Side-Chain Replacements in a Minibinder for a 4VR Domain Protein

The target was the 4-vinyl reductase 4VR domain-containing protein from a Candidatus Bathyarchaeota archaeon.

Target sequence: MRVSVEGEEPILRMTIGAFTQMLESLYRIFGSAGLSMIYVMGKERGIYEARRGFTELEGETSIMDVLKLALKRAERLGWGEMEIAELDTINGIVDIRIKKTPFSCRAPDASHCYFYRGYLSGIVSEILGEEMSCTLDKCLLKGDKECVIRIFRTR

Starting minibinder sequence: GLEEEVDEWLEEAIEILEKIEELYEENPDSKYLSWAVEELRFRRDLAEGAQKLYKEQKAKGVTGSTLDSILEFYKMLVEKFKSKAEKHLEANQ

Here is the predicted structure of the unmutated complex.
Amino acid sequence: MRVSVEGEEPILRMTIGAFTQMLESLYRIFGSAGLSMIYVMGKERGIYEARRGFTELEGETSIMDVLKLALKRAERLGWGEMEIAELDTINGIVDIRIKKTPFSCRAPDASHCYFYRGYLSGIVSEILGEEMSCTLDKCLLKGDKECVIRIFRTR
Amino acid sequence: GLEEEVDEWLEEAIEILEKIEELYEENPDSKYLSWAVEELRFRRDLAEGAQKLYKEQKAKGVTGSTLDSILEFYKMLVEKFKSKAEKHLEANQ
């Protein structure tokens, strides 16, 4: 018997507080190394989501469609409200605006910013097929109204 | 051994970041250089966090496969940092 199933895949329910406490505990126990672990964990999760999108969009599928699907899935699964703020595949720029996040916006921890940075970087890099560079342009932790993650091609 | 090599790779990557920071100081209107500097500083912070963990665990007497795994984590982050630093430098020469 399954507790809950989302599209034939079993799911585990937990509160946002429980998840963020798990991330914060890595930072509390390991300090800056914990932030590095959170980044890598987020990136691996993003790569997985991107690969899942390719599998489900068989045939000729635009990079934009795969990216939109991956972000829509992330939003549906509760990772936040995300939208593409800029997409310039010629110059290799993808800006993603995060309007809401399930994580606490408390200033000093940074753990969920490391998770998100890895997560979105992983999604975009896998979809574009190359290791993209990533910066945080704006962030709720820095007092901005929203986070903007800029993912760009080196050069 | 491997620890010393990874430490050296980290120092090399930091030296490249410093060169890129100098290029940005010389061209502060370059959006690309400002983005590259921010990314590379982030990658440096990731690698230094793993280095600190490795050194602390070794000093506590951790050995064997546990310490080897932490070294591999540190090595992975340094390799990514160094690779990106080299690519950014090449792009701006």
């Amino acid at each position: 018997m399954r507790v809950s199933v989302e599209g034939e895949e079993p799911i585990l329910r937990m509160t946002i507080g429980a998840f963020t406490q798990m991330l914060e505990s890595l930072y509390r126990i390991f300090g800056s190394a914990g932030l590095s672990m959170i980044y890598v964990m987020g990136k691996e999760r993003g790569i997985y989501e991107a690969r899942r999108g390719f599998t489900e969009l068989e045939g000729e599928t635009s990079i934009m469609d795969v990216l939109k699907l991956a972000l829509k899935r992330a939003e549906r699964l509760g990772w936040g409200e995300m939208e593409i703020a800029e997409l310039d595949t010629i110059n290799g720029i993808v800006d993603i605006r995060i309007k809401k996040t399930p994580f606490s916006c408390r200033a000093p921890d940074a753990s969920h910013c490391y998770f998100y940075r890895g997560y979105l970087s992983g999604i975009v890099s896998e979809i574009l097929g190359e290791e993209m560079s990533c910066t945080l342009d704006k962030c709720l932790l820095k007092g901005d109204k929203e986070c903007v993650i800029r993912i760009f091609r080196t050069r | 051994g491997l620890e010393e090599e990874v430490d050296e790779w980290l120092e090399e990557a930091i030296e490249i970041l410093e060169k890129i920071e100098e290029l940005y100081e010389e061209n502060p209107d370059s959006k690309y250089l400002s983005w590259a500097v921010e990314e590379l500083r982030f990658r440096r912070d990731l690698a230094e966090g793993a280095q600190k963990l490795y050194k602390e665990q070794k000093a506590k007497g951790v050995t064997g496969s546990t310490l080897d795994s932490i070294l591999e984590f540190y090595k992975m982050l340094v390799e990514k940092f160094k690779s990106k630093a080299e690519k950014h430098l090449e792009a701006n020469q």

All structures and binding outcomes described here came from computation, and none was measured.

Step 1 made the replacement K87→T in the binder's third helix, and predicted binding was reduced. Lysine had only grazed target T154, whereas threonine rested against it, so the contacts did not explain the loss. Threonine's lower helix propensity may have contributed. The starting design remained the parent sequence.

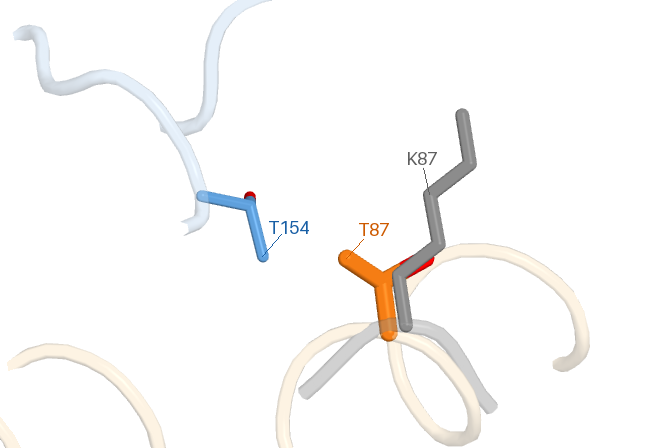
K87→T beside target T154, with the old side chain in gray, the new one in orange and the target in blue. Each close-up shows one of several predicted models, with close polar atoms joined by dashes; some don't hold up in repeat predictions, and the text doesn't count them.

In step 2, W35→H in the second helix ranked far worse. Tryptophan had lain against target I93, R150 and F152, and the variant could not be placed reliably. The smaller, more polar histidine probably could not cover this largely nonpolar strand surface.

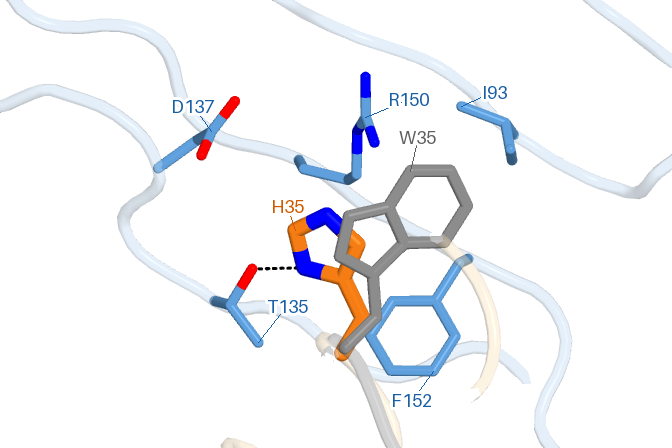
W35→H with target I93, R150 and F152.

Step 3, H88→K, brought a large predicted loss. In the third helix, histidine had contacted target F152 and T154; with lysine, the binding geometry became uncertain. A compact ring may suit this spot better than a flexible, charged chain.

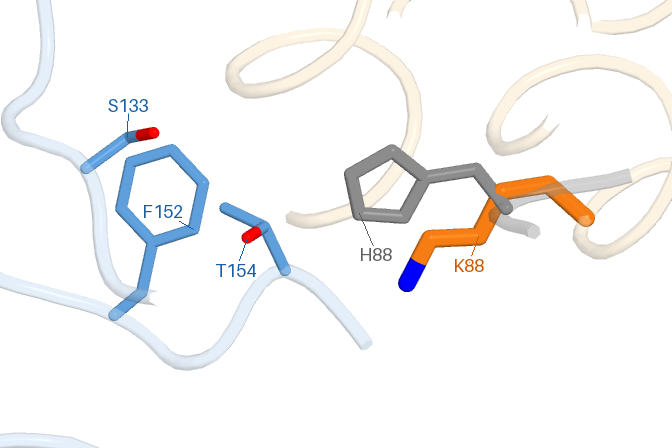
H88→K with target S133, F152 and T154.

With F42→N in step 4, predicted affinity fell sharply. This second-helix phenylalanine had nestled against target Y39, Y114 and R117, and no dependable complex emerged without it. Asparagine presumably offered too little nonpolar surface to the tyrosine rings.

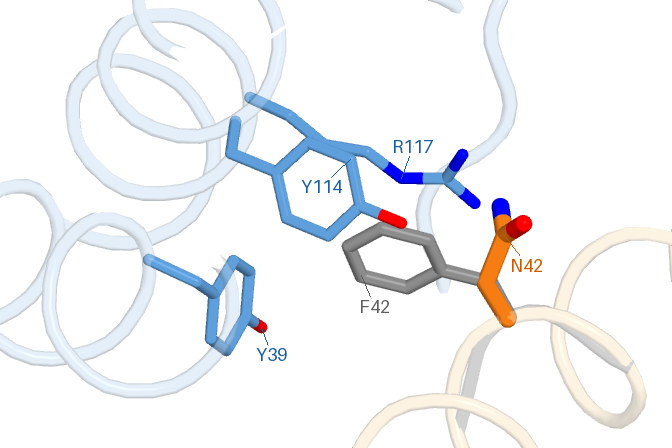
F42→N, overlaid on the parent's pose, with target Y39, Y114 and R117.

Step 5 combined Y32→L + L77→Y + A91→K and was strongly disfavored by the calculation. Binder Y32 had touched target F152 and R155 and hydrogen-bonded to the R155 backbone, L77 had skimmed target S36 and V40, and A91 had met R155. Leucine lacks the hydroxyl, and lysine might repel R155, but with the variant's placement unresolved, no single replacement could be blamed.

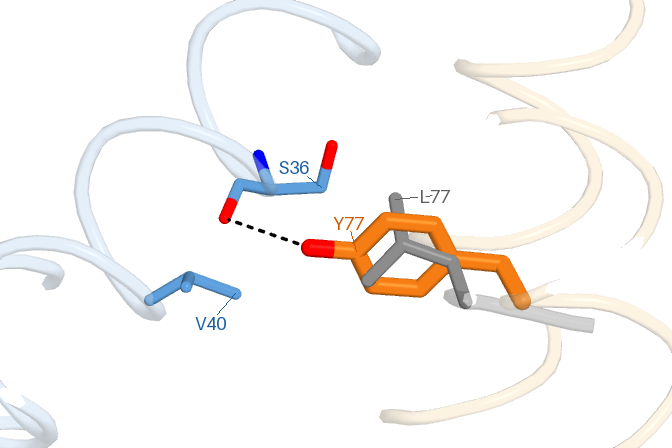
L77→Y with target S36 and V40.

Predicted binding was greatly reduced by L53→H in step 6. This second-helix leucine had sat against target A33, and the histidine variant had no trustworthy orientation. A polar ring was likely a poor partner for alanine's methyl group.

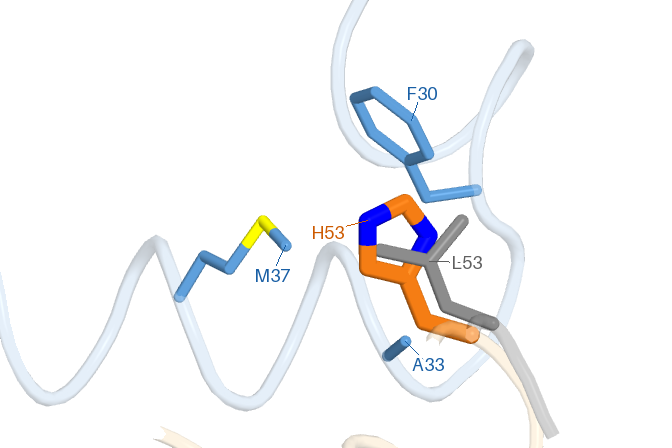
L53→H with target F30, A33 and M37.

Step 7, E38→L + F42→Y + K87→E, ranked much worse. Binder E38 had formed a salt bridge with target R117 and touched T135, and leucine could not preserve that charge pair. The other replacements added a hydroxyl to the F42 ring and reversed a charge near target T154. The resulting complex was too uncertain to separate these effects.

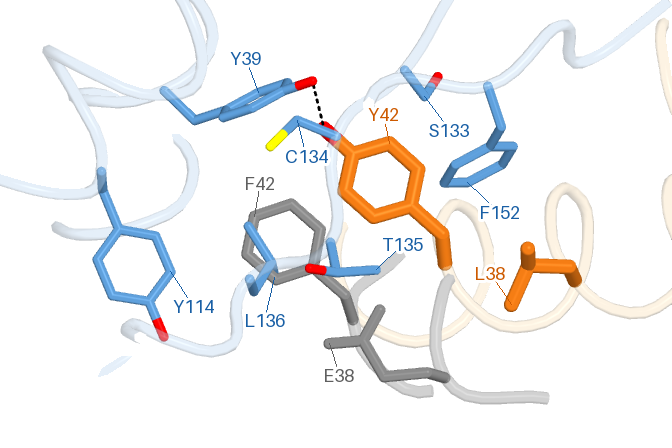
F42→Y and E38→L with target Y39, Y114, T135 and L136.

In step 8, E39→M + R43→D + L46→S produced a large predicted loss. Along the second helix, E39 had hydrogen-bonded to target S133, and R43 had paired with target E131 despite lying near target K43. L46 had contacted target S36, Y39 and Y114, with a backbone hydrogen bond to S36. No reliable arrangement remained. Loss of the S133 bond, repulsion from E131 and reduced nonpolar surface were all possible causes.

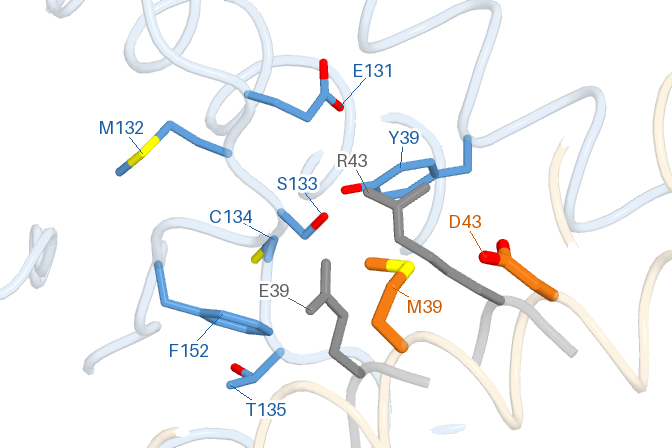
E39→M and R43→D with target Y39, E131 and S133.

Step 9 made L46→V, and predicted affinity fell steeply. Although valine is also hydrophobic, the variant could not be positioned with confidence. Shorter and branched next to the backbone, it probably missed the tyrosines that leucine had reached.

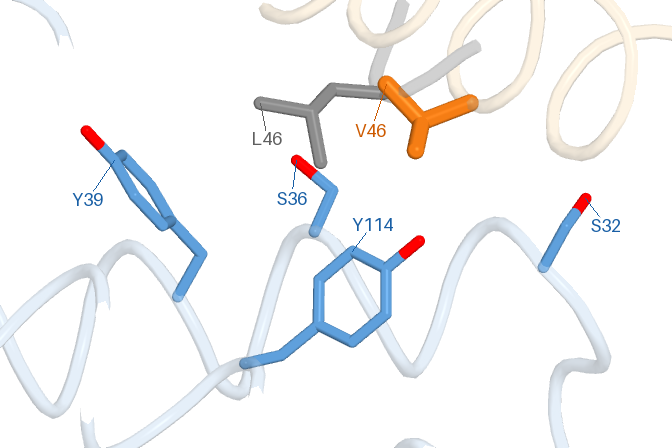
L46→V with target S36, Y39 and Y114.

The calculation strongly disfavored A91→G in step 10. Alanine had touched target R155 from near the binder's C-terminus, and the glycine variant's binding mode was unclear. Glycine removed a methyl group and may have loosened the helix, though this small contact hardly explained so large a loss.

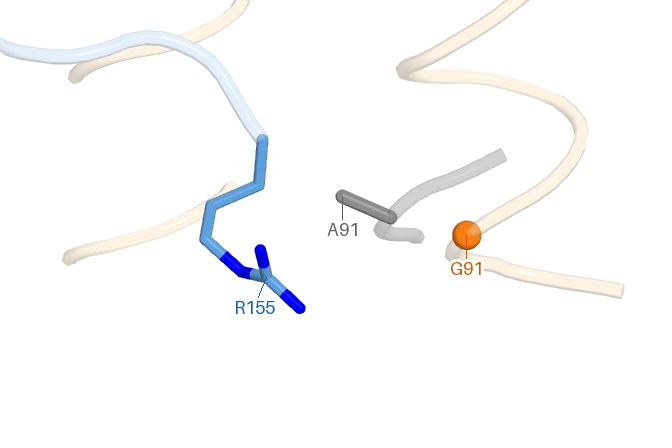
A91→G with target R155.

Step 11, E39→D + L46→Y + L53→I, ranked far below the parent sequence. It shortened the acid facing target S133, enlarged the residue beside target Y39 and Y114, and altered the branching next to target A33. Without a credible complex, the responsible change could not be identified. The starting design was still the parent sequence.

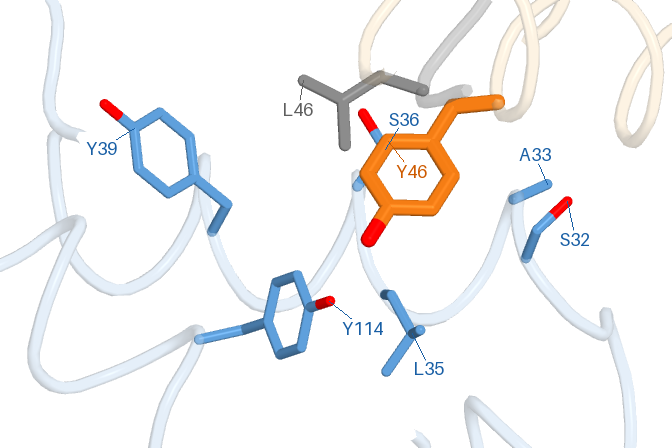
L46→Y with target S36, Y39 and Y114.

In step 12, L53→F reduced predicted binding. Phenylalanine kept leucine's contact with target A33 and also reached F30, so added contact did not account for the result. Together with the histidine variant, this suggested that the site preferred leucine's shape to a ring.

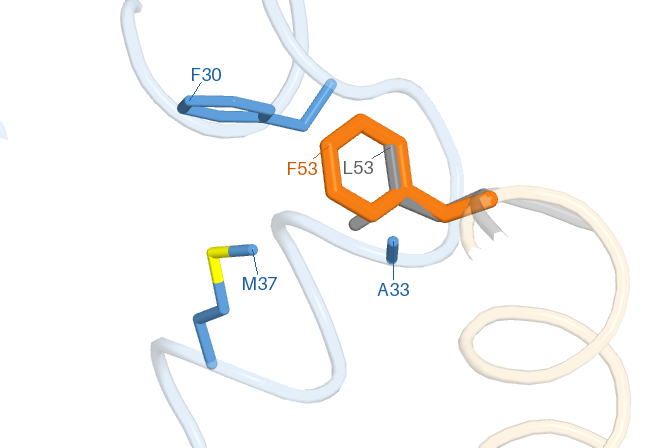
L53→F with target F30, A33 and M37.

Step 13 made E39→D alone, and predicted binding improved. Aspartate kept the contact and hydrogen bond with target S133 and added a bond to the C134 backbone. Binder E38 and R43 gained hydrogen bonds to the target backbone at L136 and M132, respectively, while binder K84 lost its bond to S133. The shorter acid seemingly let the helix settle against the target strand. This also pointed to L46→Y, L53→I or both as the trouble in step 11. The variant became the parent sequence.

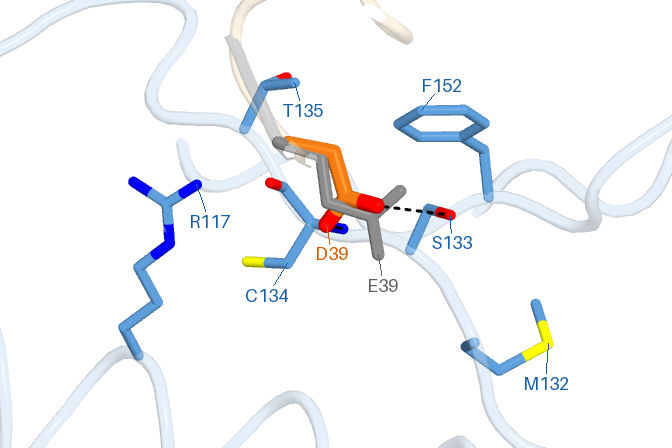
E39→D with target M132, S133 and C134.

Step 14, L53→Y + K87→M + H88→S, ranked worse than the new parent sequence. Tyrosine reached target F30 as well as A33, and methionine preserved the contact that K87 now made with T154. Serine barely reached T154, giving up histidine's contact with F152 and its hydrogen bond to S133. Binder N92 gained a bond to the target R155 backbone, but E38 lost its bond to L136. Both the ring at 53 and the removal of H88 echoed earlier losses, though neither was isolated here.

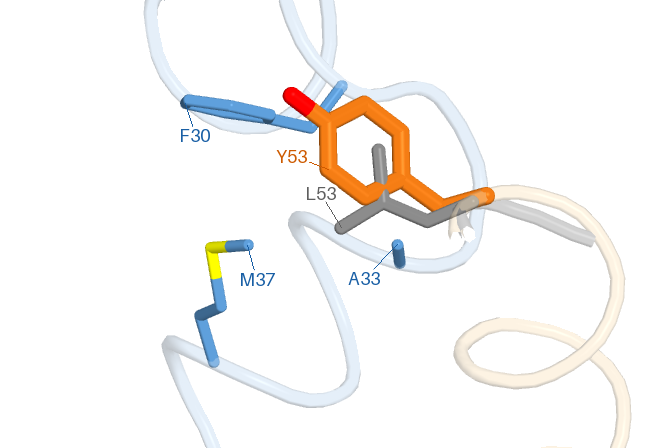
L53→Y with target F30, A33 and M37.

Predicted affinity fell heavily in step 15 with E38→V + F42→Y + A91→I. Valine removed the carboxylate from a residue that had touched target T135 and bonded to the L136 backbone. Tyrosine made the ring at 42 more polar, and isoleucine added bulk beside target R155. The complex was again poorly defined. As in step 7, positions 38 and 42 changed together, so their roles stayed entangled.

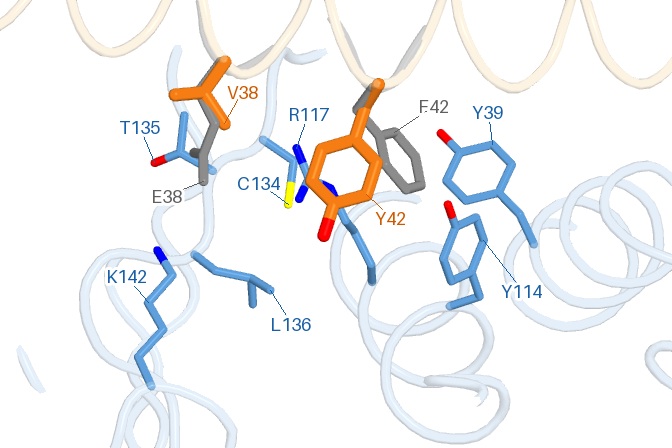
F42→Y and E38→V, overlaid on the parent's pose, with target Y39, Y114, R117 and L136.

Step 16, A36→V + A50→P + K84→L, gave a predicted gain. In the second helix, valine pressed against target F152 and proline against target A33 and S36, where the alanines had made only glancing contact. In the third, leucine lay against target S133, giving up lysine's hydrogen bonds to T154 and the E131 backbone. Binder H88 lost contact with F152, and R43 came near the like charge of target K43. Closer nonpolar packing may have outweighed these costs, even though proline usually strains a helix, but no replacement could be credited individually. All three were kept.

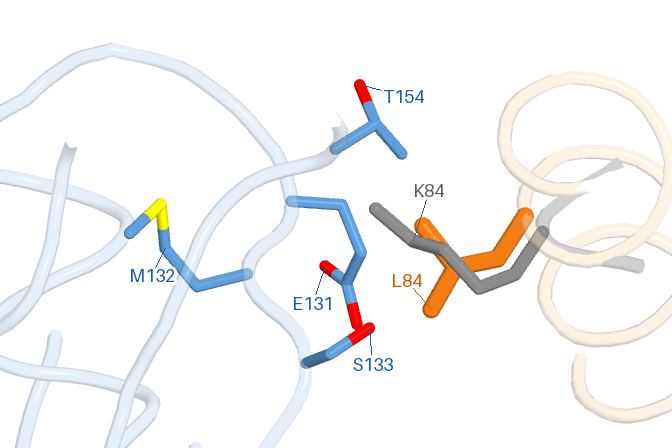
K84→L with target E131, M132, S133 and T154.

The best design overall carried A36→V + E39→D + A50→P + K84→L. It ranked far better than the start, with a confidently predicted interface.

Final minibinder sequence: GLEEEVDEWLEEAIEILEKIEELYEENPDSKYLSWVVEDLRFRRDLAEGPQKLYKEQKAKGVTGSTLDSILEFYKMLVEKFKSLAEKHLEANQ

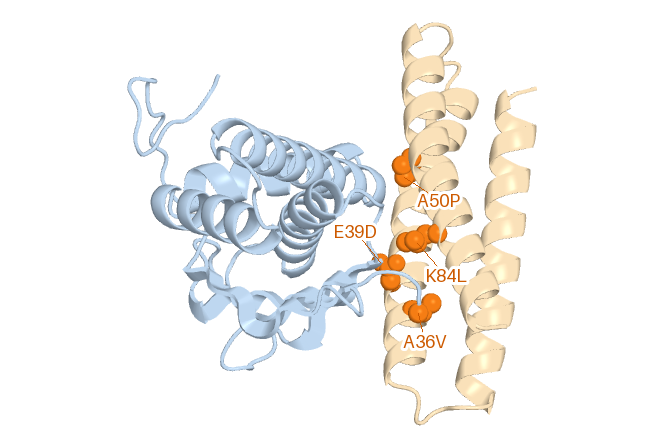
The final complex, with the target in pale blue, the binder in pale orange and the changed side chains as orange spheres.

Against this target, the predictions favored a nonpolar core along the binder's second helix: tryptophan at 35 against target R150 and F152, phenylalanine at 42 and leucine at 46 against target Y39 and Y114, and leucine at 53 against target A33. Along the target strand they favored a short acid at binder position 39, bonding to S133 and C134. Flanking it, binder E38 and R43 paired with target R117 and E131, although neither was tested alone. Binder H88 and A91 were worth retaining beside the target's C-terminal residues, while V36, P50 and L84 were supported only as a set. The calculations argued against smaller or more polar residues in the core, rings at 53, threonine at 87, lysine at 88 and glycine at 91.